# Nanobody variants against a NadR/Ttd14 AAA domain-containing protein

The target is a NadR/Ttd14 AAA domain-containing protein from Acidobacteriota.

Target sequence: MKIAFIGTHGVGKTTLCFELAGALKRQGVHVDIVKEVARLSPLPINRQTSLDAQTWILMTQVAEEIRSAARHQVVVCDRSVLDNYAYMVLACGRQKPIERFVAHWMKTYDLLFKVPMAGAASPDGVRDTDEFFMRSIDELVDTLLAEMKVPYEVLSPDGRADWADVVREVVLKRPELAKLF

Starting nanobody, numbered sequentially along its chain: QVQLVESGGGLVQAGGSLRLSCAASGFTDSSVIAAWFRRAPGKEREFVAAIILTVGVVYYTDSVKGRFTISRDHAKNTVSLQMNSLRPEDTAVYYCARARNLLEFDDEEGYWYWGQGTRVTVSA

Here is the predicted structure of the unmutated complex.
Amino acid sequence: MKIAFIGTHGVGKTTLCFELAGALKRQGVHVDIVKEVARLSPLPINRQTSLDAQTWILMTQVAEEIRSAARHQVVVCDRSVLDNYAYMVLACGRQKPIERFVAHWMKTYDLLFKVPMAGAASPDGVRDTDEFFMRSIDELVDTLLAEMKVPYEVLSPDGRADWADVVREVVLKRPELAKLF
Amino acid sequence: QVQLVESGGGLVQAGGSLRLSCAASGFTDSSVIAAWFRRAPGKEREFVAAIILTVGVVYYTDSVKGRFTISRDHAKNTVSLQMNSLRPEDTAVYYCARARNLLEFDDEEGYWYWGQGTRVTVSA
């Protein structure tokens, strides 16, 4: 079973990944986490980023998901390939061959949790520019999900304290996990 | 072969309004962001506003927030700047620009296509 947390950066996806993986391990499930791969890039991922750098990130995510799924009952992903494609689109524009691959690959996730933006950024110019980037990714993720007709679970922006419990309840009700017990 | 052509500049009294337009032609699909910059007499060119072409997310420099509105028209392939409550300090040549990445969207060096500019003069 493959589960992904999707959304813009800085919204708490990594914390949710570890909380879910811990809960699954307590139930005796053999679980692995696919961590965010962007900081592992050997190529620039900032203003000087390239299509090669963004392609490397996306394809490395795919490879890590395959490797983890071959060895574990449950894989918990910090981002999906759709998230990585959203960053590619903002850096390089749309890439139709890659977009078609992403649309197919999104079918490999059994559960997707969209993590919303929870707070307003500071009114400072520097903080405003960071929020602009975050909002741009958040809106693009929503747009791509709609265009590709990807089903996902929505986490309430007001319910941040309950997200881990909501995620755990949805996951533990899955028939794939009922077979494990 | 991308060309950017600004229009709508002119002379206006303080408190008045103008609408600038930027028509793009020869455009493929590599641009991600459109922006307006301005150059006041004796000053460096400065960022005014940006819009993400695919999703419509906008950003404004502090001095124009609440007075200026950047927008896009998909059918006409244009980006517009509605300027309300104009002040004498808004007097400048206004440039539209396009880029294919946005990580430093308020830096003029990040933009690789530019219009010729349109003059806006705001009289006291």

Every structure, gain, loss and tie described here is a computational estimate rather than a measurement.

1. What does V58G do in the binder's CDR2? It comes out behind the starting sequence, which remains the working design. V58 hydrogen-bonds to target R135 through its backbone, whereas the variant cannot be placed reliably on the target. Glycine retains those backbone atoms, so the cost may lie in added flexibility.

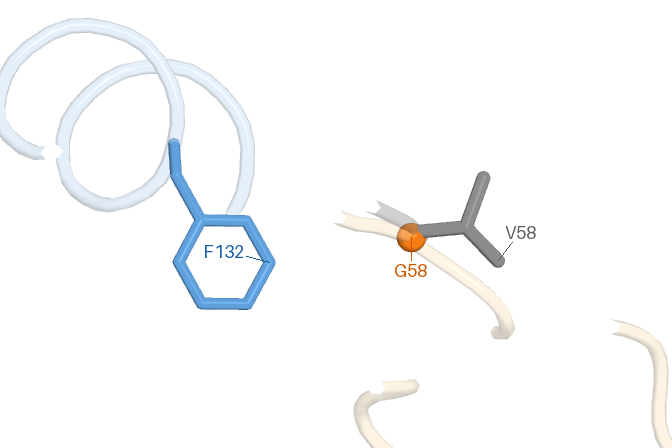
V58G is shown with target F132, with the old side chain gray, the new one orange and target residues blue in the close-ups. Each close-up shows one of several predicted models, with close polar atoms joined by dashes; the text goes by what most predictions agree on, which may be fewer bonds.

2. How does V32A fare in CDR1? The prediction puts it behind. V32 rests against target L90, and with alanine the binding arrangement becomes uncertain. A lone methyl group may be too short to maintain that hydrophobic contact.

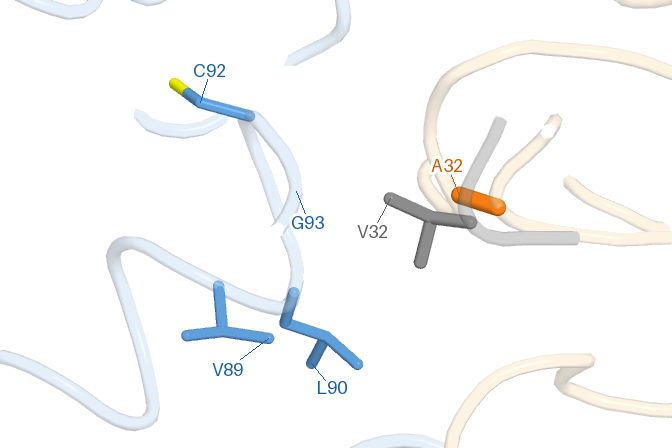
V32A is shown with target V89, L90, C92 and G93.

3. What happens when V57T in CDR2 is paired with E104D in CDR3? The pair falls far behind. V57 lies against target F132, S136 and E139, and E104 against target R47, but the variant has no dependable placement. Threonine adds polarity beside an aromatic ring and aspartate shortens the acid's reach; either could be responsible.

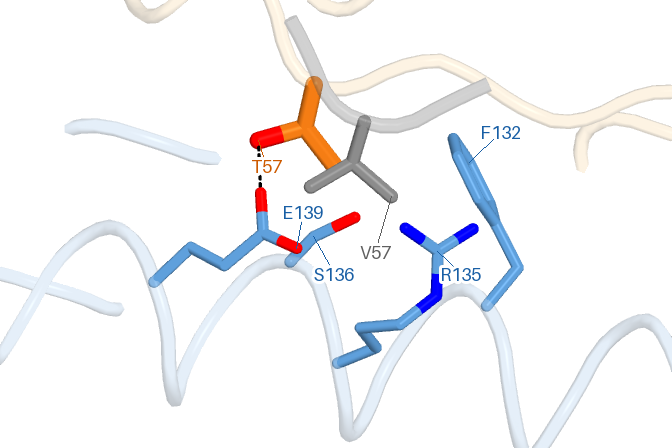
V57T is shown with target F132, R135, S136 and E139.

4. What about Y59M in CDR2 with G110Q in CDR3? This variant trails the working design. Y59 covers target D128, T129 and F132, while G110 only grazes target R47. The new contacts are unresolved. Losing the flat aromatic ring is a plausible cost, though it cannot be separated from the replacement of glycine.

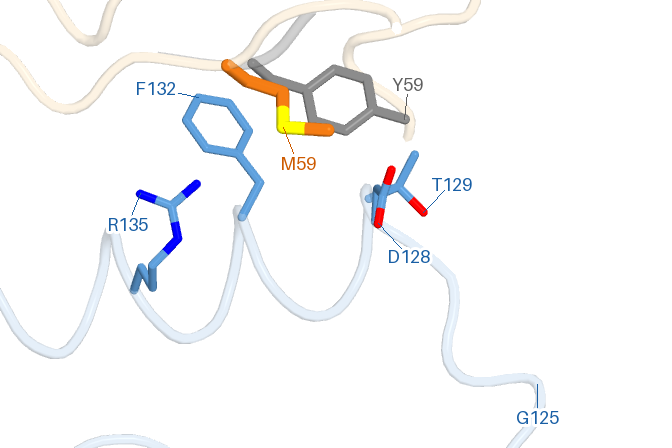
Y59M is shown with target G125, D128, T129, F132 and R135.

5. Where does V32F leave the design? It ends up behind in the prediction. Valine's contact with target L90 gives way to a complex too uncertain to interpret. Since alanine also loses ground, this CDR1 position seems to prefer a side chain of intermediate size.

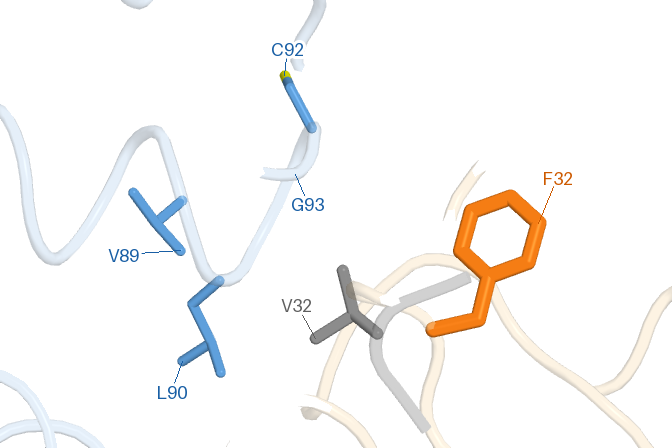
V32F is shown with target V89, L90, C92 and G93.

6. How do S30A in CDR1 and Y59K in CDR2 perform together? They come out behind, so the starting sequence is still the working design. S30 only brushes target C92, while Y59 lies across target D128, T129 and F132. Lysine could in principle pair with that aspartate, but no trustworthy arrangement emerges. The lost ring is the likelier cause, although neither mutation is isolated here.

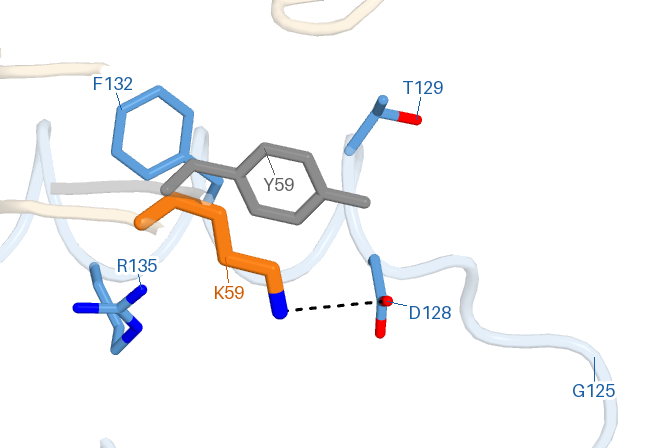
Y59K is shown with target G125, D128, T129, F132 and R135.

7. What follows from L102M in CDR3? It comes out far ahead in the prediction and becomes the working design. Leucine touches only target L90. Methionine keeps that contact, adds a backbone-to-backbone hydrogen bond with the same residue, and reaches target F132 and F133. Its longer, flexible, sulfur-containing side chain probably fits better between these hydrophobic groups. Elsewhere, binder V58 loses its hydrogen bond to target R135.

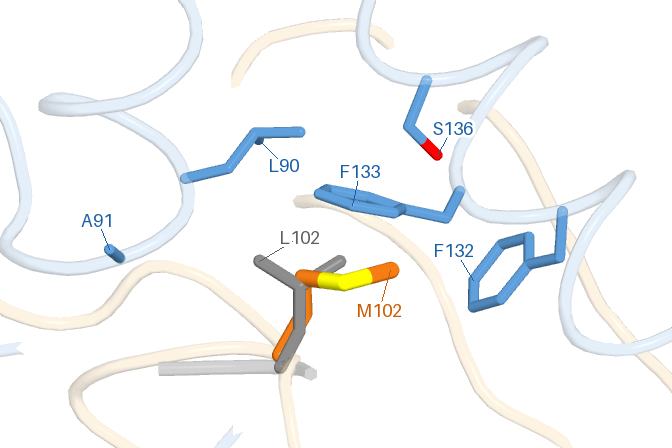
L102M is shown with target L90, A91, F132, F133 and S136.

8. How does V58W in CDR2 compare? It lands behind the new working design. Valine now only skims target F132, whereas tryptophan leans on G125 in a target loop. Binder Y59 gains contact with target V126, and binder Y60 with target D124 and G125. Target D128 loses both its salt bridge to binder K65 and its like-charge proximity to binder D62. These mixed changes do not clearly explain the decline.

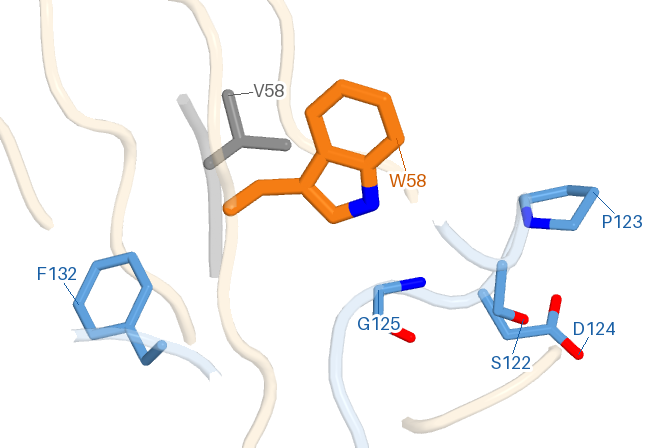
V58W is shown with target S122, P123, D124, G125 and F132.

9. What is the effect of Y59G alone? The design drops far behind. Tyrosine's packing against target D128, T129 and F132 shrinks to glancing contact with target V126 and F132, and the binder shifts. Binder E104 gains a salt bridge to target R47, while binder K65 loses its bridge to target D128. Along with the earlier substitutions here, this suggests that the ring helps seat CDR2.

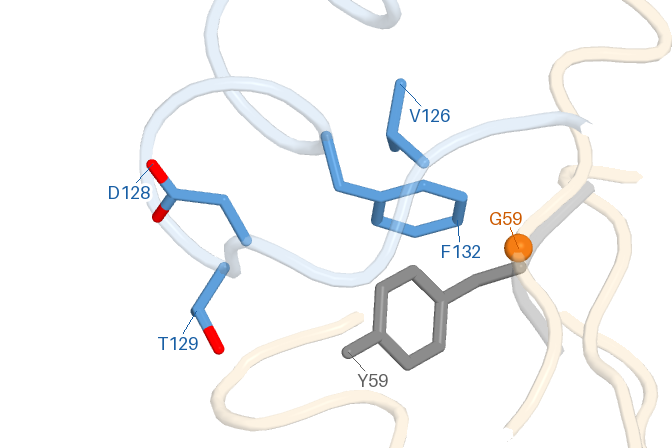
Y59G is shown with target V126, D128, T129 and F132.

10. What does M102V do in CDR3? It finishes far behind, and methionine stays. Valine still meets target L90 and F133 but loses target F132 and the backbone bond to L90. Binder V58 regains its bond to target R135, and binder E104 settles against target R47, without making up the difference. Both valine and leucine are branched and reach less far than methionine, so shape appears to matter beyond hydrophobicity.

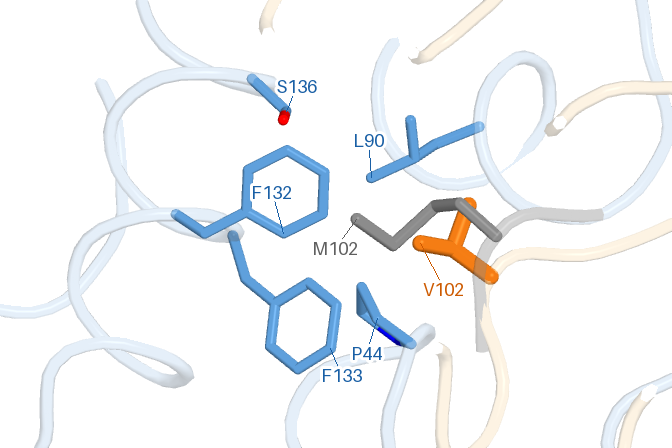
M102V is shown with target P44, L90, F132, F133 and S136.

11. How do the CDR2 neighbours V58Q and Y59R fare as a pair? The prediction places them far behind. Beforehand, V58 grazes target F132 and Y59 spans target D128, T129 and F132; afterwards, the binder's position is unclear. Long polar chains may be poor replacements beside the target's phenylalanine, but the loss cannot be assigned to either mutation.

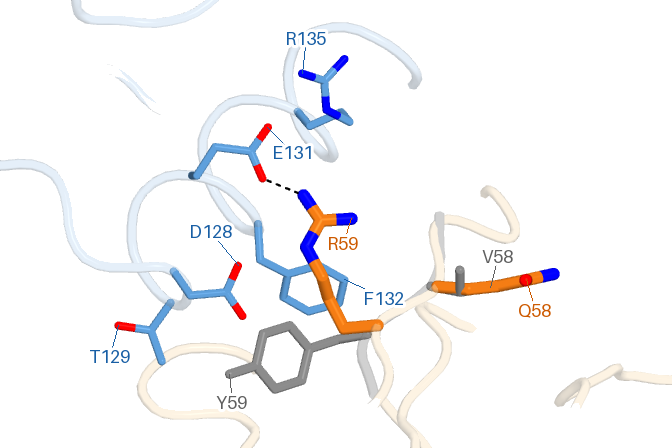
Y59R and V58Q are shown with target D128, T129, E131, F132 and R135.

12. What comes of T54L in CDR2? It moves ahead and joins M102 in the working design. Threonine scarcely reaches target L140, while leucine packs against it. A larger, nonpolar side chain probably buries more of this hydrophobic spot on the target helix.

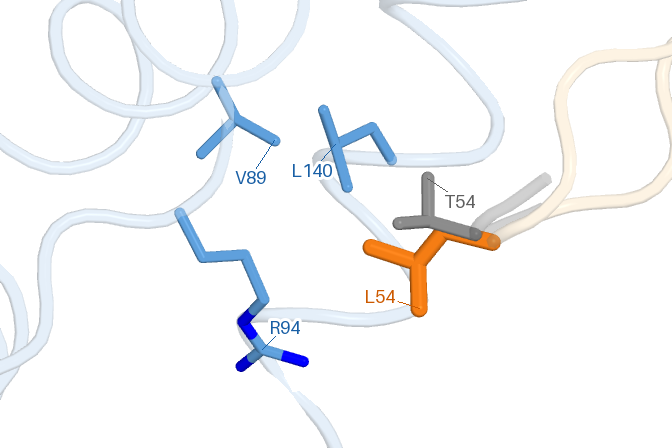
T54L is shown with target V89, R94 and L140.

13. How does the design respond to N101W in CDR3? It comes out behind. Asparagine sits against target A91, whereas tryptophan contacts target L43, L90, F132 and F133 as the binder shifts. Binder A50 and I52 gain packing, and binder V58 gains a backbone bond to target V126. However, binder Y59 loses target T129, and binder K65 loses its salt bridge. The bulky ring may be competing for the patch that binder M102 already occupies.

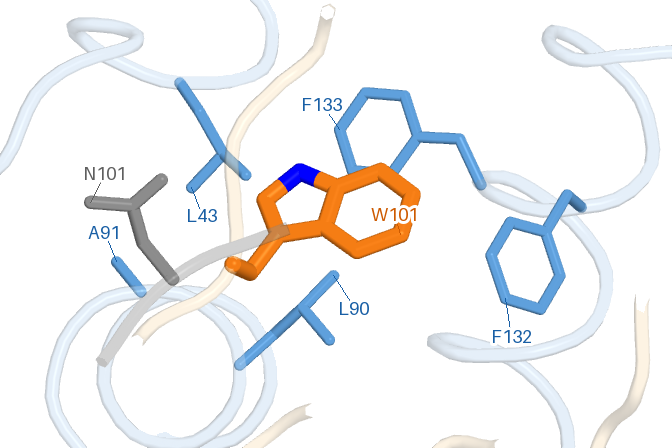
N101W is shown with target L43, L90, A91, F132 and F133, with the old binder overlaid on the new pose.

14. What does V58T bring to CDR2? It comes out about level and is not carried forward. Valine's faint contact with target F132 gives way to a hydrogen bond from threonine's backbone to target R135. Threonine shares valine's size and beta-branching, which may explain why it is tolerated where glycine and tryptophan are not.

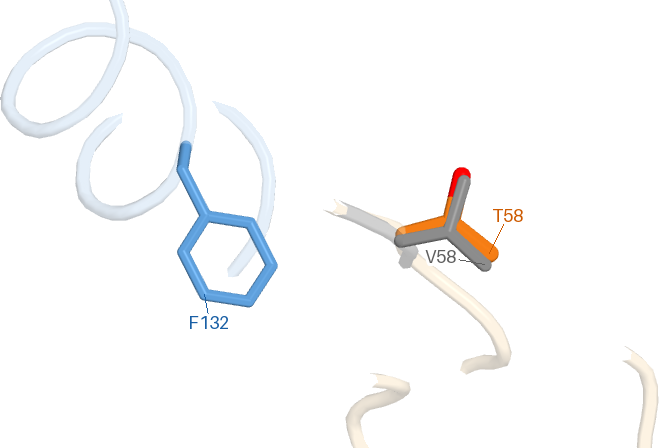
V58T is shown with target F132.

15. What happens with L54M in CDR2 and D106L in CDR3? Together they pull ahead in the prediction, and both are kept. M54 retains target L140 and also reaches target R94. L106 rests on target T129, where aspartate had no stable contact. Binder V58 forms a backbone-to-backbone bond with target V126, binder Y59 packs against that same residue, and binder Y60 meets target D124. Target D128 is no longer paired with binder K65 or close to binder D62. Broader packing may explain the gain, but neither mutation can be credited alone.

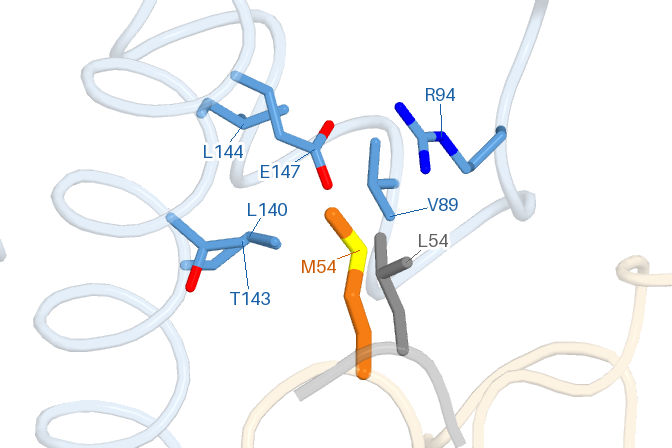
L54M is shown with target V89, R94, L140, T143, L144 and E147.

The best design overall carries T54M, L102M and D106L. It comes out far ahead of the start, with a confidently predicted interface.

Its sequence: QVQLVESGGGLVQAGGSLRLSCAASGFTDSSVIAAWFRRAPGKEREFVAAIILMVGVVYYTDSVKGRFTISRDHAKNTVSLQMNSLRPEDTAVYYCARARNMLEFLDEEGYWYWGQGTRVTVSA

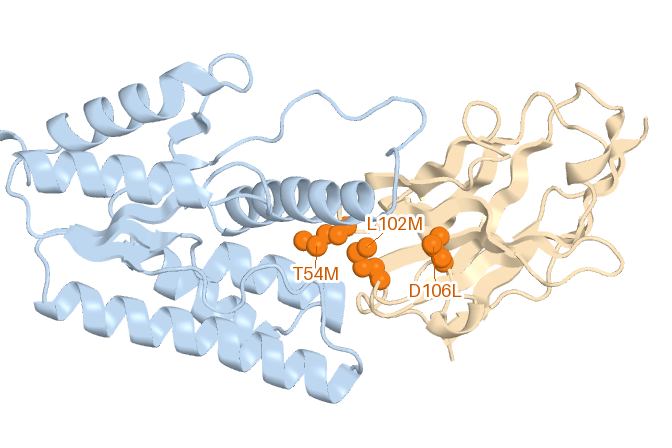
The final complex is shown with the target pale blue, the binder pale orange and the side chains that differ from the start as orange spheres.

What does this target want from a binder? The predictions favor well-fitted nonpolar cover over target L90, F132 and F133, extending to target L140. The clearest preferences on the binder are a long, flexible methionine at 102 and an aromatic tyrosine at 59. Position 54 favors a sizeable hydrophobic side chain, either leucine or, in combination with L106, methionine. Valine suits 32, and a compact beta-branched residue suits 58. Binder I33, I52, V57 and F105 complete the packing around target F132.

The predictions disfavor removing the binder's ring at 59, using shorter branched residues at 102, shrinking or enlarging 32, putting glycine at 58, and placing tryptophan at 58 or 101. They also count against V57T combined with E104D. Extra contacts alone do not ensure stronger predicted binding, and the best design does without the salt bridge to target D128.